Side-chain preferences of a minibinder against a Bacteroides tetratricopeptide repeat protein

A lone tyrosine was the only aromatic residue of the binding site, a largely helical surface of aliphatic, polar and charged side chains. The target was a tetratricopeptide repeat protein from Bacteroides sp. 224, possibly a single domain of it. Everything concluded here about binding, structures and outcomes alike, was computed rather than measured.

Target sequence: NNAAALLISNEEYQTARRLLEKVSPQSPSVWNNLGVIALQLGELDKAEELLNQAALVGLKEAVHNLEEVKKKREDDKKLKIEN

Starting binder, 66 residues: MSKIARLFQLVFSIALLLAEQNPEDSSEFLEEAQEYGRKFEELSEDEKEAAAKEFLEFVEKFVDSN

Predicted starting complex, target first:
Amino acid sequence: NNAAALLISNEEYQTARRLLEKVSPQSPSVWNNLGVIALQLGELDKAEELLNQAALVGLKEAVHNLEEVKKKREDDKKLKIEN
Amino acid sequence: MSKIARLFQLVFSIALLLAEQNPEDSSEFLEEAQEYGRKFEELSEDEKEAAAKEFLEFVEKFVDSN
Repeated sequence: NNAAALLISNEEYQTARRLLEKVSPQSPSVWNNLGVIALQLGELDKAEELLNQAALVGLKEAVHNLEEVKKKREDDKKLKIEN
Repeated sequence: MSKIARLFQLVFSIALLLAEQNPEDSSEFLEEAQEYGRKFEELSEDEKEAAAKEFLEFVEKFVDSN
């Protein structure tokens, strides 16, 4: 299996989350970026919650990022669930 | 977009947010962040992972120093 494109680990996204948590009070941009991090970590419920907060105040990139969350849920749903 | 490029874009967005918090002290930081971005676009795919991690560490140092 090819590991080169997968060398970015969840550790880097967790570091990015820690840095983002040091940014000032919550805002739509912070919610959007935390949602993107959650999406990359596979935390789909958290990603949707954060991206919805940003989308509700009109942030268009959050709307686009919600499409990615919906697509990921659909892709996961199409995978056969054994057990 | 690759996972490496997505991480780089995310870290750049964080850098912009951090600069907004300290606008008087952040012009040099932003210039350096922009240089990381220009270099990243010119790198081969083999080099981009290390560059993205270096950029993350650069932003991390800024946070830890402020």

The binder met the target with its first and third helices, the first passing over that tyrosine, Tyr13. Each mutant was compared with its parent, the best design up to that point. Substituted residues always belong to the binder, and their contact partners to the target.

(1) Lys3 to Arg and Ser13 to Phe altered the first helix, where the lysine lay against target Tyr13 and the serine grazed Asn33. With both, the modelled complex seemed more tightly bound. Arg3 kept the tyrosine contact and hydrogen-bonded to target Asn10, Gln40 and the Ile8 backbone, while Phe13 covered Leu20, Ser29, Val30 and Asn33. A branching hydrogen-bond donor and a ring filling a partly nonpolar patch could each have helped. Both were carried forward.

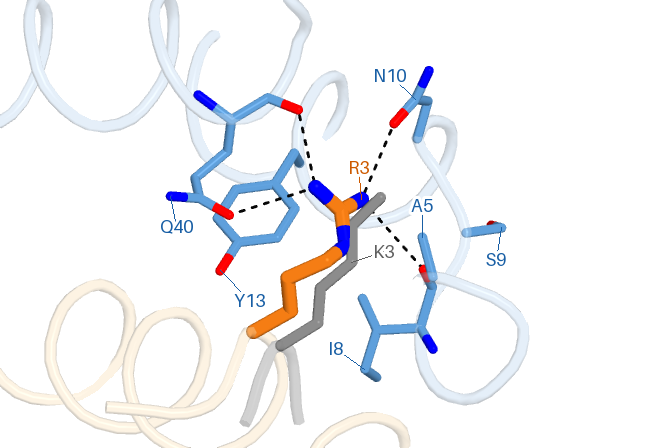
Lys3 to Arg near target Ile8, Asn10, Tyr13 and Gln40, with the old side chain gray, the new orange and target residues blue. Dashes in these pictures mark polar contacts in a single prediction; some don't hold up in repeat predictions, and the text doesn't count them.

(2) Leu17 to Met accompanied Leu18 to Glu in the first helix. Leu17 brushed target Leu20, Val23, Pro25 and Val30, and Leu18 rested on Val23. This mutant showed far poorer predicted binding and was discarded. It could not be placed reliably on the target, leaving no contacts to interpret, although a carboxylate would be an unfavorable neighbor for valine.

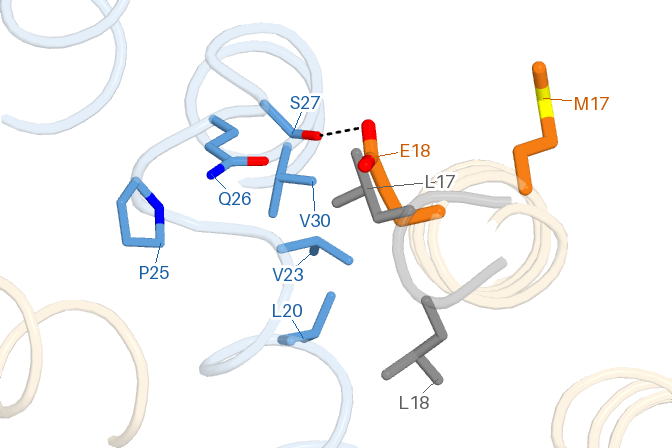
Leu17 to Met and Leu18 to Glu near target Leu20, Val23, Pro25 and Val30.

(3) Ile4 to Lys and Leu7 to Tyr replaced first-helix residues that both touched target Ile8, with Leu7 also reaching Glu12 and Tyr13. In silico, affinity declined sharply relative to the parent, which was retained. No dependable binding arrangement emerged. A charge beside the target's isoleucine or a bulky ring beside its tyrosine might have been responsible.

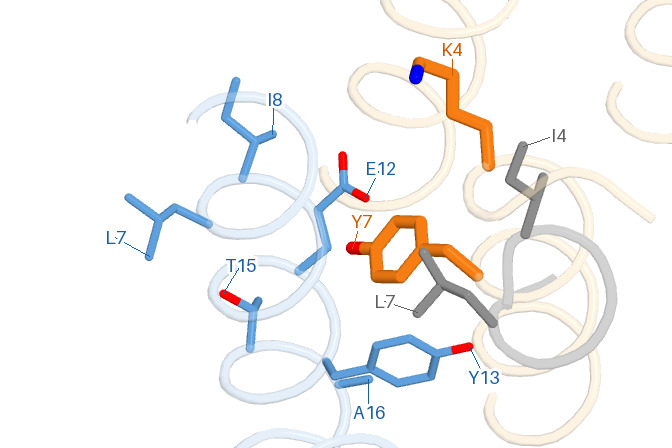
Ile4 to Lys and Leu7 to Tyr near target Ile8, Glu12 and Tyr13.

(4) Leu17 to Met, at the lightly engaged position near target Val23, was paired with Glu60 to Gln in the third helix. Glu60 formed a salt bridge with Arg18 and leaned on Leu19. The modelled complex seemed just as tightly bound, and the parent stayed. Met17 reached Ser24, while Gln60 kept Leu19 without the bridge. Since methionine was tolerated here, Glu18 became the likelier cause of the second mutant's decline.

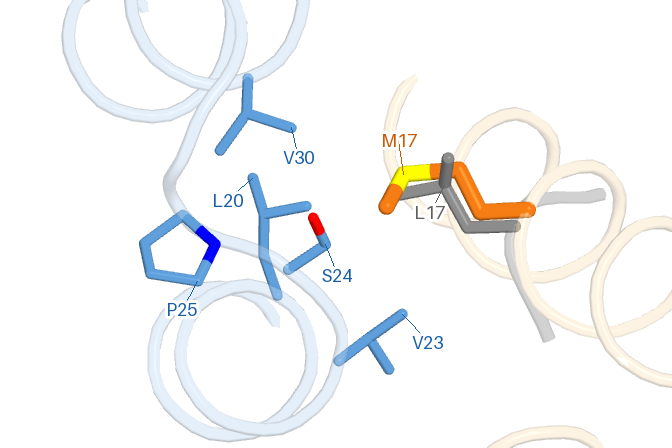
Leu17 to Met near target Val23, Ser24 and Pro25.

(5) Phe13 to Asn removed the ring covering target Leu20, Ser29, Val30 and Asn33, and Leu18 to Lys changed the neighbor of Val23. The mutant showed poorer predicted binding and was set aside. Lys18 still met Val23, presumably through its aliphatic stem, but Asn13 only skimmed Asn33. The uncovered patch was the more evident explanation, though the lysine may have contributed.

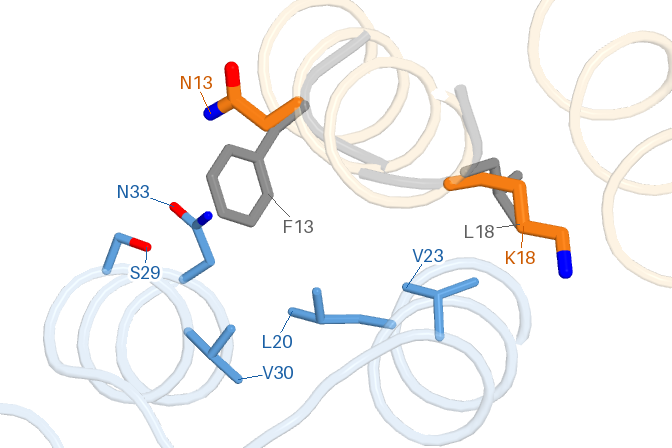
Phe13 to Asn and Leu18 to Lys near target Leu20, Val23, Val30 and Asn33.

(6) Arg3 to Tyr and Glu60 to Lys changed the hydrogen-bonding partner of target Asn10 and Gln40 and the salt-bridge partner of Arg18. Computed affinity fell far below that of the parent, which was kept. Tyr3 lay against Ser9 without arginine's side-chain hydrogen bonds, binder Ile4 and Leu7 lost target Ile8, and Lys60 brought positive charge close to Arg18. Either the lost network or repulsion could have mattered.

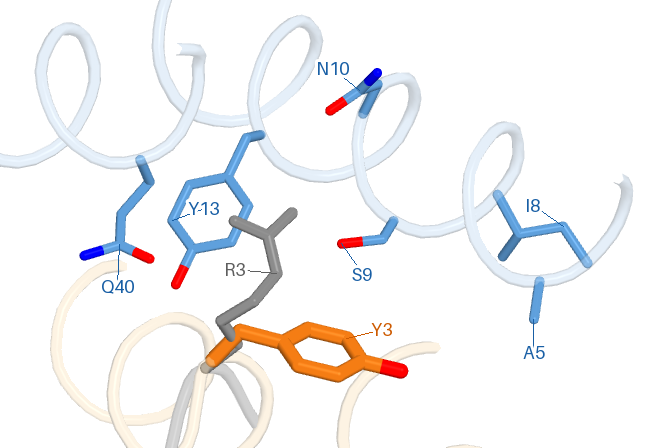
Arg3 to Tyr near target Ser9, Asn10, Tyr13 and Gln40.

(7) Arg6 to Thr shortened a first-helix residue that touched target Gln40 and formed a salt bridge with Glu68. Asp46 to Glu, in the third helix, involved no persistent contact. With this pair, the complex was predicted to be more tightly bound, and both were adopted. Thr6 gave up the bridge but lay against Tyr13 as well as Gln40. Close packing may have been worth more than a peripheral ion pair, although an indirect effect of Glu46, still unengaged, could not be excluded.

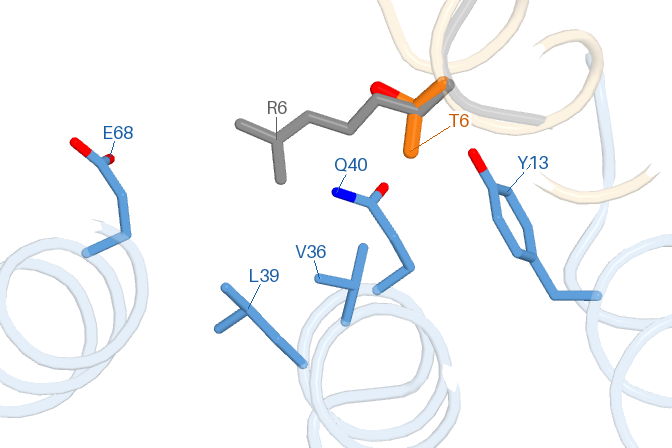
Arg6 to Thr near target Tyr13, Gln40 and Glu68.

(8) Phe13 to Leu, over the target's Leu20 and Val30 patch, came with Lys53 to His, a third-helix position against Ile8 and Glu12. The mutant showed much poorer computed binding and was rejected. Leu13 retained only Asn33, and His53 hydrogen-bonded to Glu12 but left Ile8. Hydrophobicity without the ring's reach appeared insufficient at position 13, though the histidine may have shared the cost.

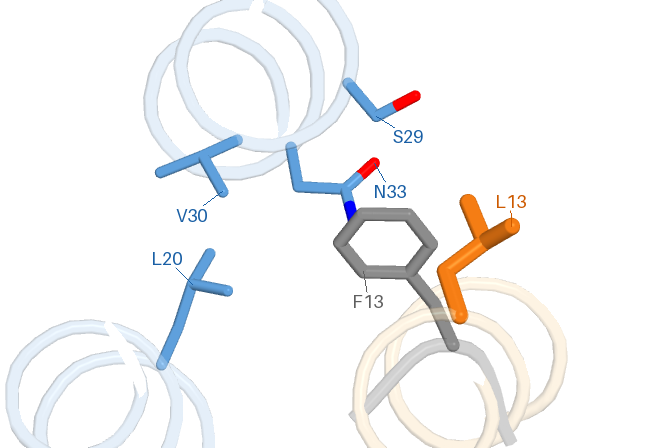
Phe13 to Leu near target Leu20, Ser29, Val30 and Asn33.

(9) Leu18 to Ile and Asp64 to Glu were conservative substitutions. The leucine touched target Val23, and the third-helix aspartate formed salt bridges with Arg18 and Lys22. In silico, affinity was on par with the parent, which remained. Ile18 preserved the valine contact and Glu64 paired with Arg18 alone, suggesting that the Lys22 bridge contributed little.

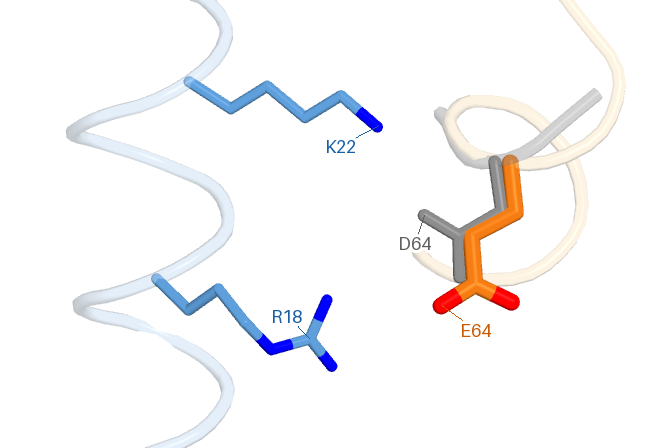
Asp64 to Glu near target Arg18 and Lys22.

(10) Arg3 to Gln altered the network with target Asn10, Tyr13 and Gln40, while Leu18 to Phe enlarged the residue on Val23. The modelled complex seemed far more loosely bound, and neither was kept. Gln3 still hydrogen-bonded to Gln40 but lost Asn10 and the packing against Tyr13, whereas Phe18 maintained its contact. Together with the sixth mutant, this suggested a need for arginine's length and donor groups, although a penalty from Phe18 remained possible.

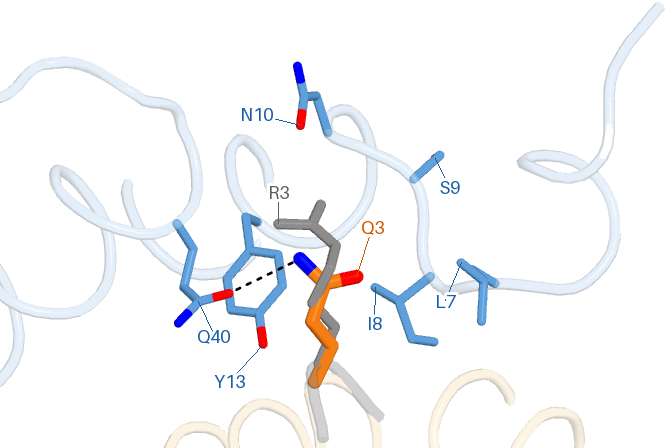
Arg3 to Gln near target Asn10, Tyr13 and Gln40.

(11) Thr6 to Glu and Leu7 to Val changed neighbors that both touched target Tyr13, the threonine also meeting Gln40 and the leucine Ile8 and Glu12. Predicted binding was essentially unchanged, so the parent stood. Glu6 hydrogen-bonded to Tyr13 and reached Val36. Val7 kept leucine's packing partners, but the binder backbone at positions 3 and 7 lost its hydrogen bonds to the tyrosine. Gains and losses may have cancelled.

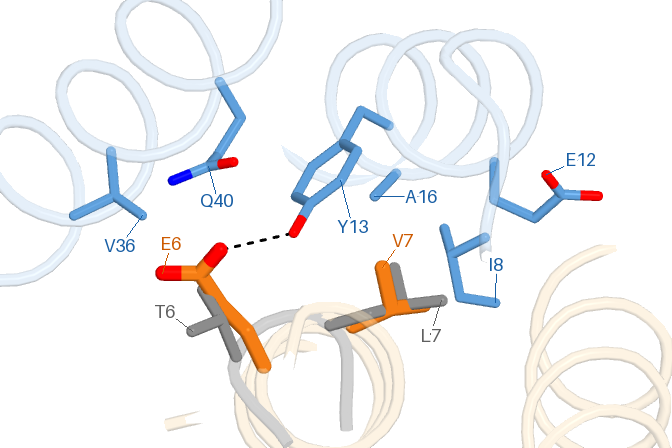
Thr6 to Glu and Leu7 to Val near target Ile8, Tyr13, Val36 and Gln40.

(12) Gly37 to Ser lay in the second helix, without a lasting target contact, while Glu49 to Val replaced a third-helix residue against target Leu7 and Ile8. Computed affinity matched the parent's, and the pair was not adopted. Ser37 remained uninvolved and Val49 added Leu6, so a more hydrophobic side chain on this loop brought no evident advantage.

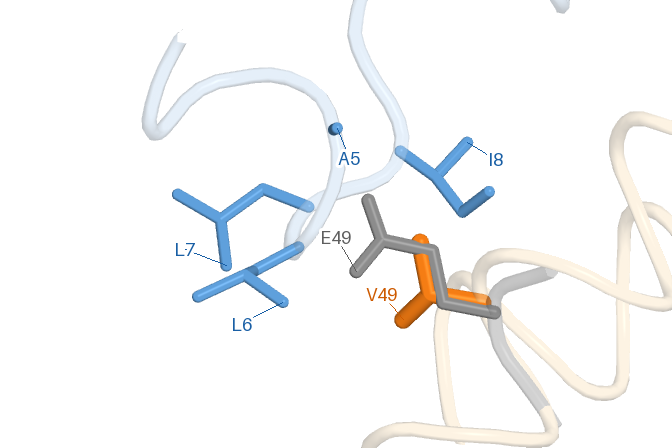
Glu49 to Val near target Leu6, Leu7 and Ile8.

(13) Leu10 to Ile changed a first-helix residue lying against target Tyr13, Asn33 and Ile37. Glu41 to Ser changed an unengaged one in the second helix. The complex was predicted to be more tightly bound, and this mutant became the parent. Ile10 sat on Val36 and Ile37, and binder Leu56 gained target Ala16 as binder Ile14 lost it. The β-branched side chain perhaps fitted these aliphatic partners better, but its effect was not separated from that of Ser41, which made no contact.

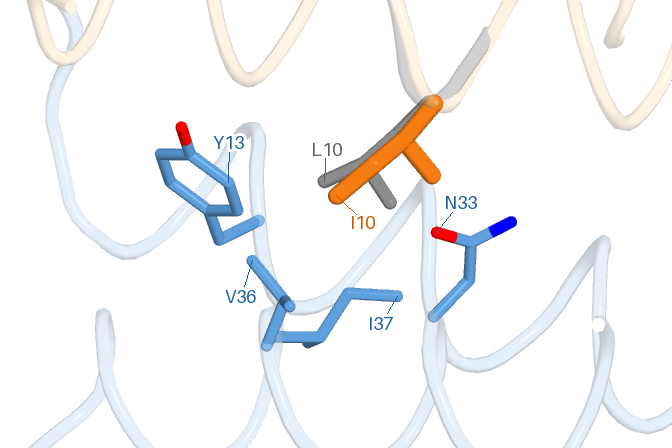
Leu10 to Ile near target Tyr13, Asn33, Val36 and Ile37.

(14) Phe13 to Trp and Ile14 to Ser replaced adjacent residues that shared target Leu20. The mutant showed poorer predicted binding and was dropped. Trp13 kept all of phenylalanine's partners, but Ser14 hardly reached Leu20, and binder Val63 lost target Val23. The missing hydrophobic bulk at position 14 was a plausible cause, as was displacement by the larger ring.

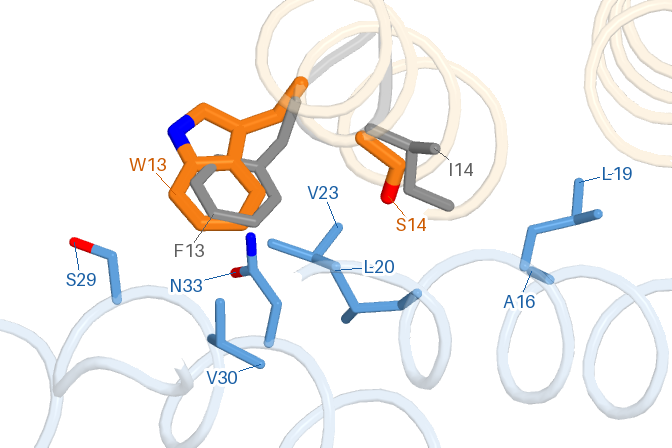
Phe13 to Trp and Ile14 to Ser near target Leu20, Ser29, Val30 and Asn33.

(15) Arg38 to Glu, at an unengaged second-helix position, was combined with Glu60 to Lys, opposite target Arg18 and Leu19. In silico, affinity was level with the parent, which was retained. Lys60 still touched Leu19, but the salt bridges of both positions 60 and 64 disappeared. These ion pairs therefore seemed dispensable, pointing to Tyr3 as the main liability of the sixth mutant, albeit in a different parent.

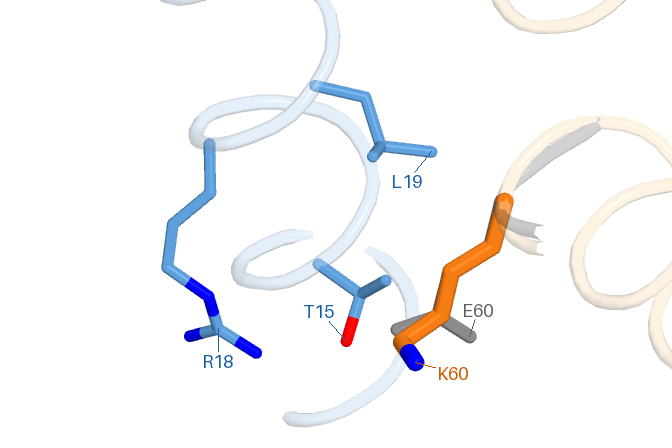
Glu60 to Lys near target Thr15, Arg18 and Leu19.

(16) Glu49 to Val was next paired with Glu60 to Lys, again replacing the partner of target Arg18. In this parent, Glu49 lay along target Leu6, Leu7 and Ile8 and hydrogen-bonded to the backbone of the latter two. The modelled complex seemed no more or less tightly bound, and the parent stayed. Val49 only brushed the loop and the Arg18 bridges were lost, implying that neither set of polar contacts was essential.

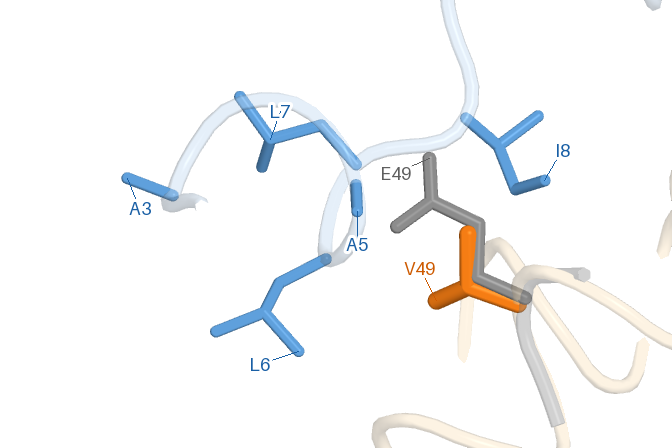
Glu49 to Val near the target loop of Leu6, Leu7 and Ile8.

(17) Ala33 to Val, at a second-helix position without regular target contact, accompanied Glu49 to Val on the same target loop. The mutant showed unchanged computed binding and was not taken forward. Val33 stayed out of the interface, and Val49 rested on Leu7 and Ile8. Nonpolar contact apparently served about as well here as glutamate's hydrogen bonds.

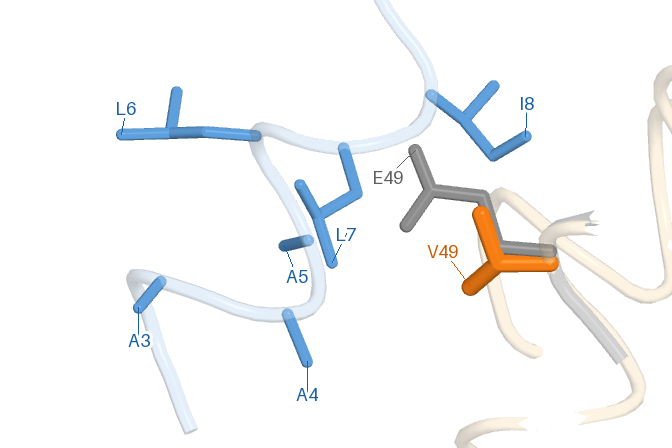
Glu49 to Val beside target Ala5, Leu6, Leu7 and Ile8.

(18) Glu32 to Lys and Arg38 to Glu reversed two second-helix charges, neither in steady contact with the target. Predicted affinity was comparable to that of the parent, which was kept. Neither new side chain engaged the target, consistent with this helix serving mainly as a scaffold.

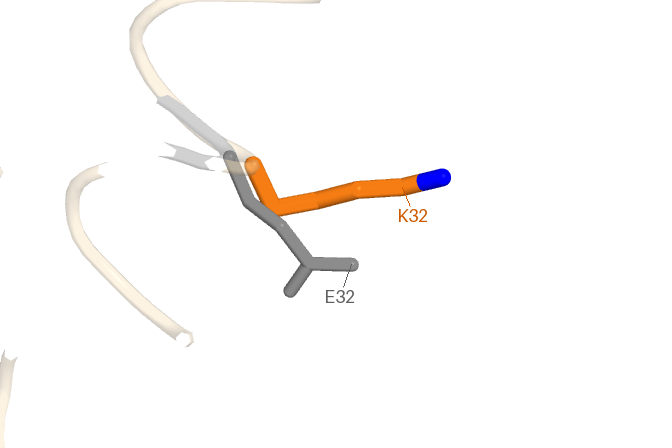
Glu32 to Lys, with no target residue near enough to be drawn.

(19) Gln9 to Arg changed a first-helix residue lacking a steady partner, and Val63 to His a third-helix residue against target Leu19, Lys22 and Val23. The modelled complex seemed just as tightly bound, so the parent stood. Arg9 formed a salt bridge with Glu61 and His63 kept valine's partners, but binder Ile4 and Leu7 lost target Ile8. The new ion pair was either worth little or offset by those losses.

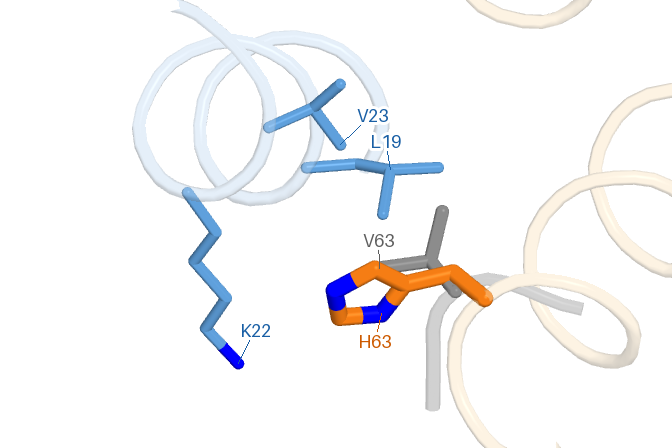
Val63 to His near target Leu19, Lys22 and Val23.

The best design overall was the thirteenth mutant, carrying Lys3 to Arg, Arg6 to Thr, Leu10 to Ile, Ser13 to Phe, Glu41 to Ser and Asp46 to Glu. It was predicted to bind far better than the starting design, with a confidently modelled interface.

Final sequence: MSRIATLFQIVFFIALLLAEQNPEDSSEFLEEAQEYGRKFSELSEEEKEAAAKEFLEFVEKFVDSN

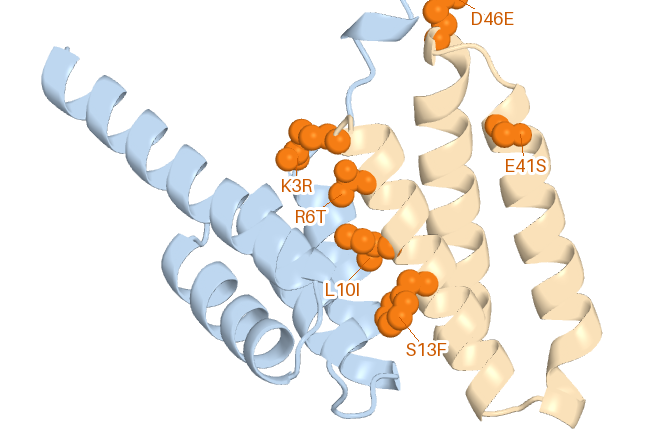
The final complex, with the target pale blue, the binder pale orange and side chains differing from the start as orange spheres.

Because substitutions came in pairs, individual preferences remained inferences. The predictions favored an interface carried chiefly by the binder's first helix, with arginine at position 3 hydrogen-bonding to target Asn10 and Gln40 and phenylalanine at 13 covering Leu20, Ser29, Val30 and Asn33. They also favored aliphatic side chains at 4 and 7 against target Ile8, at 10 against Val36 and Ile37, at 14 against Leu20 and at 18 against Val23, with threonine or glutamate at 6 beside Tyr13. In the third helix, Lys53, Leu56 and Val63 supplied packing along the target from Ile8 to Val23, while the polar contacts of positions 49, 60 and 64 appeared expendable. The predictions argued against replacing Arg3, shrinking residues 13 or 14, placing glutamate at 18, and combining lysine at 4 with tyrosine at 7.